Scientist: The target is an anti-sigma factor antagonist from Muribaculaceae, possibly just one domain of it, and the binder is a nanobody.

Target: MNVYLTQTGNHFDVAVSGNVDTQTAPEFINAVEPLRVLKNGSICIDCQRMEYISSTGLRAFVILLKTAKANNTTLIIKNLVPTVKELFDITGFSHIFSIE

Starting nanobody: QVQLVESGGGLVQAGGSLRLSCAASGSDSINDEMGWYRQAPGKQRELVATISNDGSINYADSVKGRFTISRDNAKNTVYLQMNSLKPEDTAVYYCRHTEFGTSYEVRYWGQGTQVTVSS

Backbone model:
Amino acid sequence: MNVYLTQTGNHFDVAVSGNVDTQTAPEFINAVEPLRVLKNGSICIDCQRMEYISSTGLRAFVILLKTAKANNTTLIIKNLVPTVKELFDITGFSHIFSIE
Amino acid sequence: QVQLVESGGGLVQAGGSLRLSCAASGSDSINDEMGWYRQAPGKQRELVATISNDGSINYADSVKGRFTISRDNAKNTVYLQMNSLKPEDTAVYYCRHTEFGTSYEVRYWGQGTQVTVSS
């Protein structure tokens, strides 16, 4: 699992690759700390290379969304692969996130 | 939170010199790289020089022997000494700070400083 964050001004472009599961979720949470403190900004998470996400990983995404909303920061998820998109759909999270 | 403050750009005659500075604040990473990139109008942003916190240095071939990158770790500041400037060096120069973790990489870009070299 790898996370690549690029900040330009008040915007983060993020790429997530591999699996976000129970074993990697702590590393993911640590890696996205800069996103959690961003105020009045924007975040775009490219999940094109994220092959798998567990319930623990989904919880980490929900916490990030709630923190972004509290900080007046927009968050967009894009390029969910079909299997992960289906998981977002089944769990109802497609209605909570802005997905492109 | 890393914040980058760039300075030292401006207008200079060909053959002249400029010194760019970039101060990074809010970084406490022990594994990082600072550097300079440039973007001329209509071109892609390109590497100019990098320096790691251990002192490892890289230069683009186009600037070797003319530019010198240096770093003051106590001030978290990187410098680019630009000598023998050419009109082809005209660009916006961006500072980049990159932090490395076990499973992640975070890149921070400065706002850029204009360097204009007149013939």

Where is the site?

Colleague: Along the target's N-terminal strand and a neighbouring helix. Binder CDR3 residues S103, E105 and R107, plus framework W109, form backbone hydrogen bonds with target V3, L5 and Q7, like an extra strand in a sheet. Numbering is sequential along each chain, not an antibody scheme. Every structure and binding change here is computed, not measured.

Scientist: Does the first round, R107N/Y108F, leave the binder's affinity intact?

Colleague: No, predicted affinity drops sharply. R107 pairs with the backbone of target L5 and Q7, and Y108 rests against Q7. The variant has no reliable pose, and either mutation could be responsible.

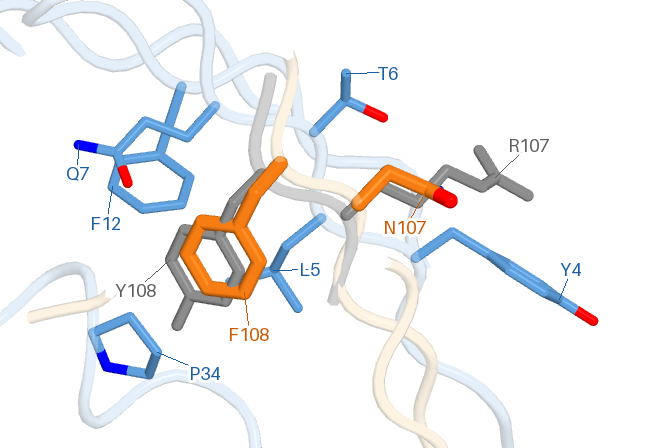
R107N/Y108F near target L5, T6 and Q7, with old side chains gray, new ones orange and target residues blue. The close-ups each come from a single predicted structure, whose polar contacts are dashed; the description keeps to bonds found in a majority of the models.

Scientist: Suppose I claim S103Q binds better than the parent sequence. Do you agree?

Colleague: I disagree; it's predicted to bind far worse. Serine pairs with the backbone of target V3. Glutamine could in principle do likewise, so the contacts don't explain why the pose becomes uncertain.

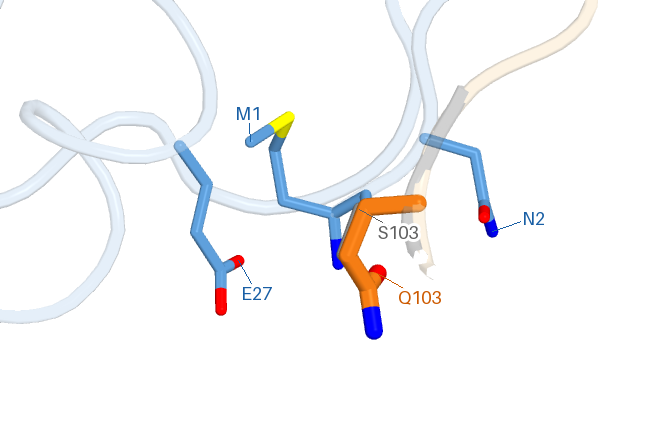
S103Q near target M1, N2 and E27.

Scientist: Is binding preserved with E99Y?

Colleague: Preserved and improved, by prediction, so it enters the parent sequence. Neither residue at this CDR3 position steadily touches the target, but S103 now nestles against target E27. The effect may be indirect, through loop shape.

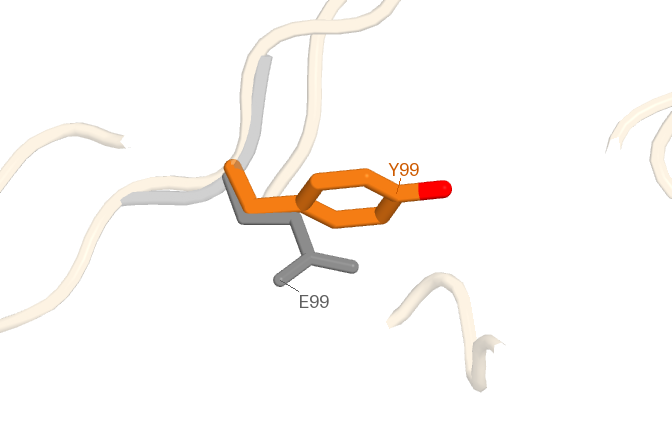
E99Y, with no target residue close enough to draw.

Scientist: How does T102L/S103Q change affinity?

Colleague: It probably lowers it a great deal. In the parent, T102 grazes target N2, while S103 hydrogen-bonds to both V3 and E27. The variant can't be placed with confidence. S103Q was damaging alone, so this says little about leucine.

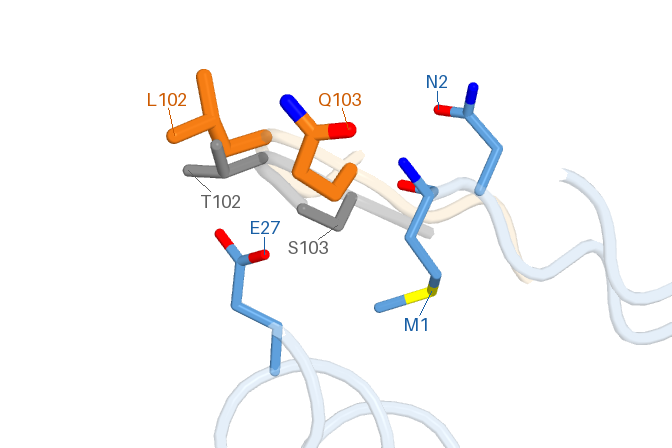
T102L/S103Q near target M1, N2 and E27.

Scientist: Does T102Q/E105I make it a weaker binder?

Colleague: Yes, much weaker in the model. E105 holds the middle of the pairing, bonding to the backbone of target V3 and L5 and lying against Y4. Isoleucine usually suits strands, yet no dependable pose emerges, and T102Q may share the blame.

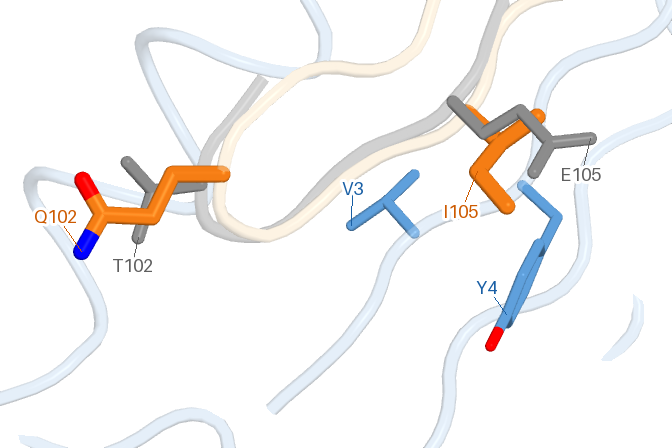
T102Q/E105I near target V3 and Y4.

Scientist: Does R107Y leave affinity intact?

Colleague: No, predicted affinity drops. Tyrosine keeps arginine's backbone bonds to target L5 and Q7 and its contact with T6. Farther along, however, S103 loses hold of target E27, which may contribute.

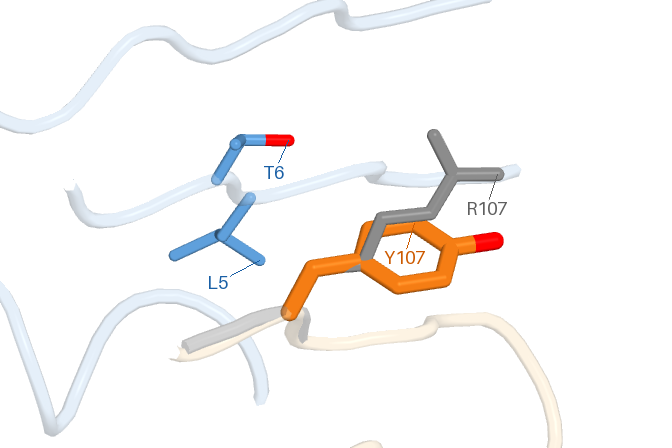
R107Y near target L5 and T6.

Scientist: Would you agree that S103F/R107Y/Y108V beats the parent?

Colleague: No, it's expected to bind far worse. The backbone pairing survives and Y107 adds contact with target Y4. But F103 leans on target E27 without serine's hydrogen bond, and the smaller V108 hardly reaches Q7. Their separate costs are unknown.

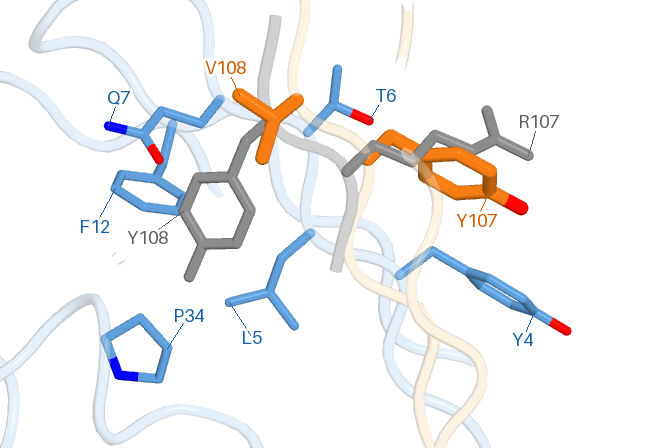
R107Y/Y108V near target Y4, T6 and Q7.

Scientist: Is binding preserved with S103H?

Colleague: Yes, essentially preserved in the prediction, and the parent keeps serine. Histidine retains the backbone bond to target V3 but gives up the E27 contacts, so those appear dispensable here.

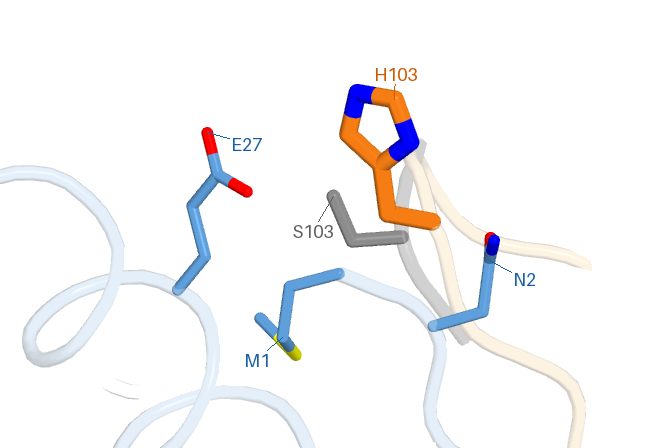
S103H near target M1, N2 and E27.

Scientist: What does M34A/G55R do to affinity?

Colleague: It's predicted to raise it, and both mutations join the parent sequence. They sit in CDR1 and CDR2, with no lasting target contact before or after, so the interface offers no explanation.

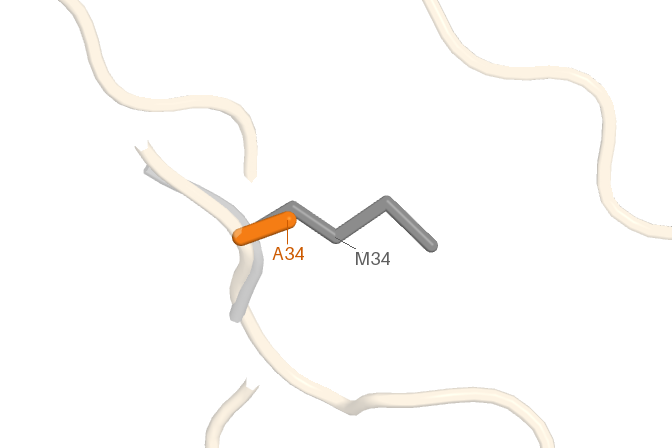
M34A, with no target residue near enough to show.

Scientist: Does E105L/V106G weaken binding?

Colleague: Yes, greatly, by prediction, with no trustworthy pose. In the parent, E105 pairs with target V3 and L5, and V106 sits against L5. Glycine removes that hydrophobic side chain and may loosen the strand, though leucine could matter too.

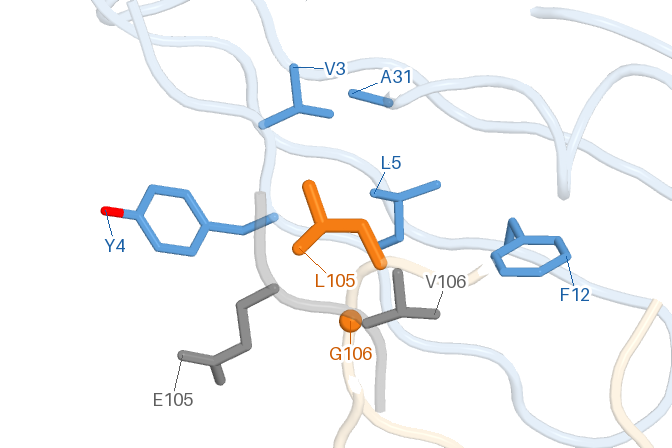
E105L/V106G laid onto the parent's pose, near target V3, Y4 and L5.

Scientist: On this parent, does R107Y leave affinity intact?

Colleague: Yes, computed affinity is about the same, and arginine stays. Both residues pair with target L5 and Q7 and touch T6. The earlier penalty seems to depend on the surrounding sequence.

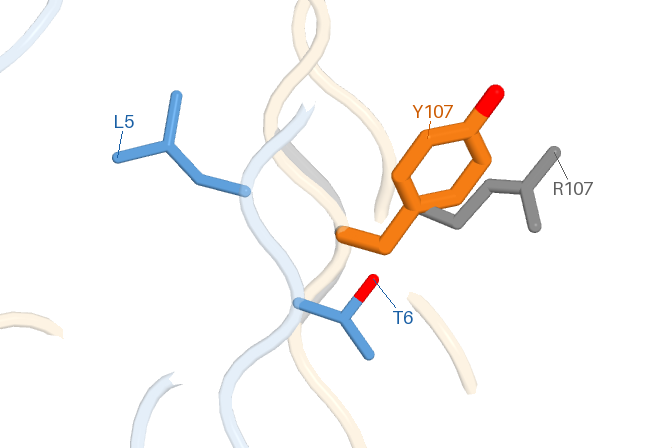
R107Y beside target L5 and T6.

Scientist: Say I claim T102G/E105D/Y108R is the better binder.

Colleague: I disagree; it's predicted to be far worse, and its pose is uncertain. T102 has no steady contact, but E105 anchors the pairing and Y108 now lies against target Q7 and F12. Aspartate's poor fit in strands or the lost aromatic ring could each hurt.

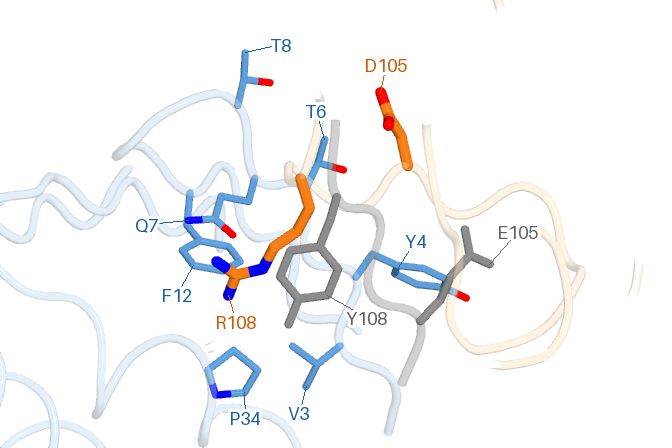
T102G/E105D/Y108R laid onto the parent's pose, showing positions 105 and 108 near target Y4, Q7 and F12.

Scientist: Is binding preserved with T102D?

Colleague: No, it's sharply reduced in the model. Neither threonine nor aspartate makes steady contact. Since neighbouring S103 reaches target E27, repulsion between two acids is possible, but that's an inference.

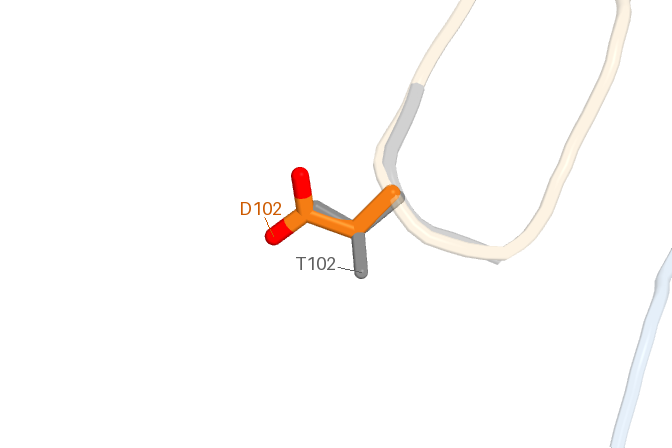
T102D, with no target residue close enough to draw.

Scientist: How does R107K change affinity?

Colleague: It probably lowers it substantially. Lysine keeps the charge, the backbone bonds to target L5 and Q7, and the T6 contact, so the loss is unexplained. Positive charge alone apparently isn't enough here.

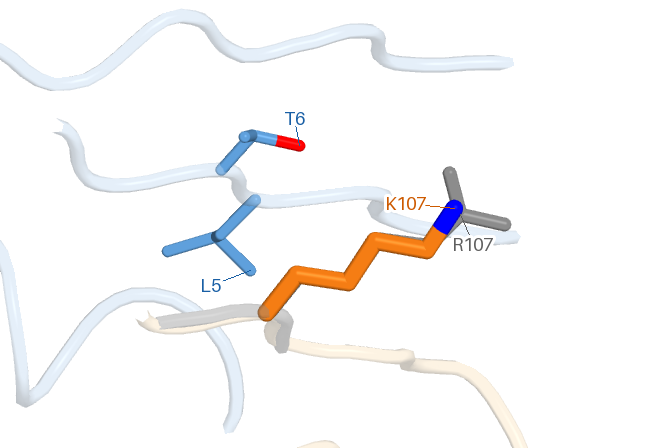
R107K near target L5 and T6.

Scientist: Does N31P/T102R/R107Y make a weaker binder?

Colleague: No, a stronger one is predicted, and all three enter the parent sequence. Where threonine had no steady partner, R102 forms a salt bridge with target E27. P31 in CDR1 stays off the interface, and Y107 keeps arginine's contacts. The bridge is a plausible cause, but this round doesn't isolate it.

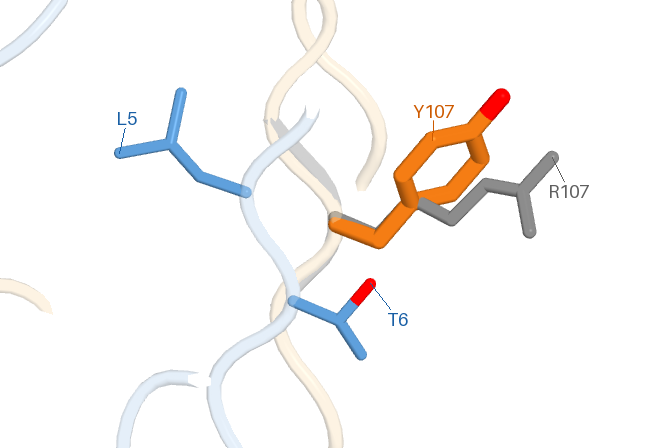
R107Y next to target L5 and T6.

Scientist: Does E105G/Y107E/Y108G leave affinity intact?

Colleague: No, expected affinity falls steeply, and no convincing pose remains. The parent's side chains cover target Y4, T6, Q7 and F12. Two glycines strip away much of that packing and probably make the strand too flexible.

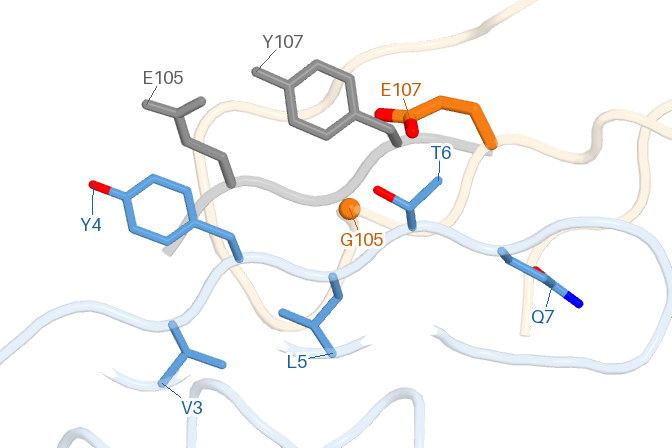
E105G/Y107E laid onto the parent's pose, near target Y4, T6 and Q7.

Scientist: My next claim is that S103L/Y104W binds better. Agree?

Colleague: I disagree; the prediction is far worse. Leucine keeps the backbone bond to target V3 but puts a greasy side chain against E27 in place of a hydrogen bond. Tryptophan touches target V3 and A31 as tyrosine does, though its bulk might fit less well.

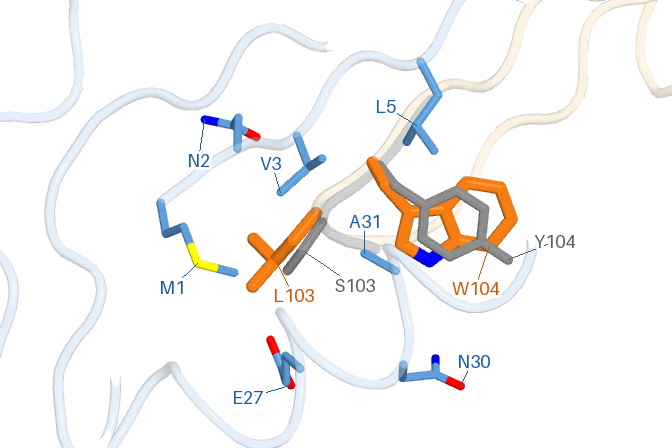
S103L/Y104W near target V3, E27 and A31.

Scientist: Is binding preserved with R102K?

Colleague: Yes, essentially, in the model, and arginine stays. Lysine forms the same salt bridge with target E27, suggesting that either long, positive side chain serves.

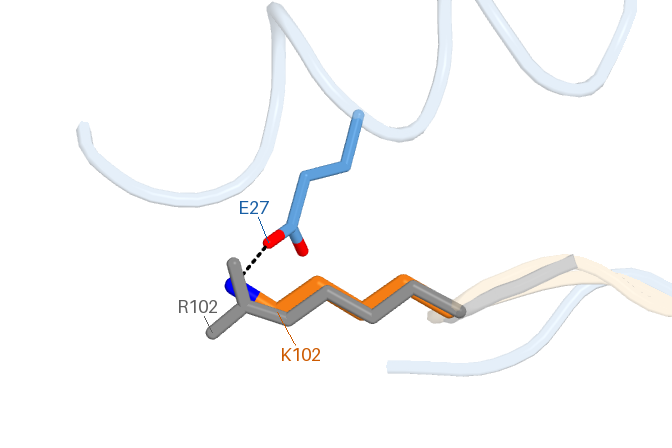
R102K beside target E27.

Scientist: How does E105Q/Y108M change affinity?

Colleague: It probably lowers it a lot. Q105 keeps glutamate's contacts, and binder V2 gains a backbone hydrogen bond to target Q7. M108 still touches Q7 but misses target F12. That lost packing may matter, as may the lost charge at 105.

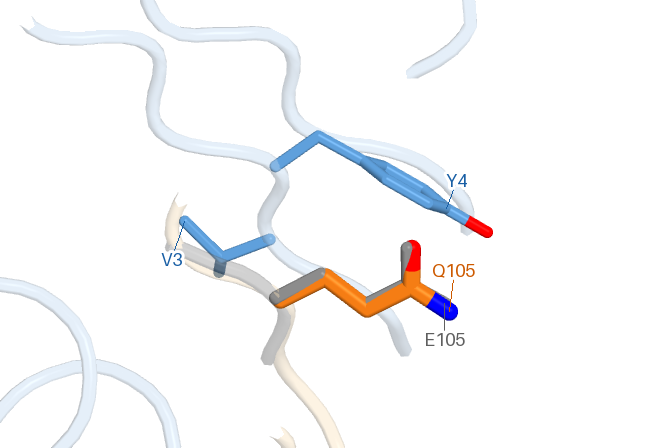
E105Q near target V3 and Y4.

Scientist: Which design is best overall?

Colleague: The one carrying N31P/M34A/G55R/E99Y/T102R/R107Y. It's predicted to bind far better than the start, with a confidently modelled interface.

Final nanobody: QVQLVESGGGLVQAGGSLRLSCAASGSDSIPDEAGWYRQAPGKQRELVATISNDRSINYADSVKGRFTISRDNAKNTVYLQMNSLKPEDTAVYYCRHTYFGRSYEVYYWGQGTQVTVSS

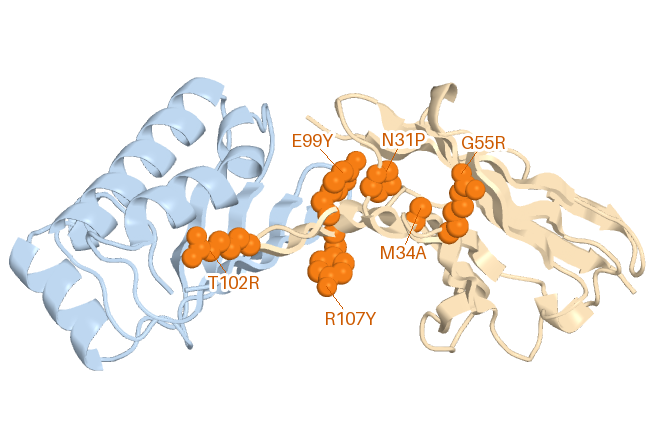
The final complex, with the target pale blue, the binder pale orange and side chains that differ from the start as orange spheres.

Scientist: So what does this target want from a binder?

Colleague: The predictions favor a strand that pairs with target V3, L5 and Q7 through binder positions 103, 105, 107 and 109. Along it, they favor Y104 against target V3 and A31, E105 against Y4, V106 against L5, and aromatic Y108 against Q7 and F12. Every variant altering those four fares much worse, though always with several mutations at once.

Position 102 suits arginine or lysine facing target E27, position 103 serine or histidine, and position 107 arginine or, depending on context, tyrosine. Positions outside the interface can help too. The predictions argue against aspartate at 102, glutamine at 103 and lysine at 107 and, less certainly, against large hydrophobic residues at 103 or glycine within the paired strand.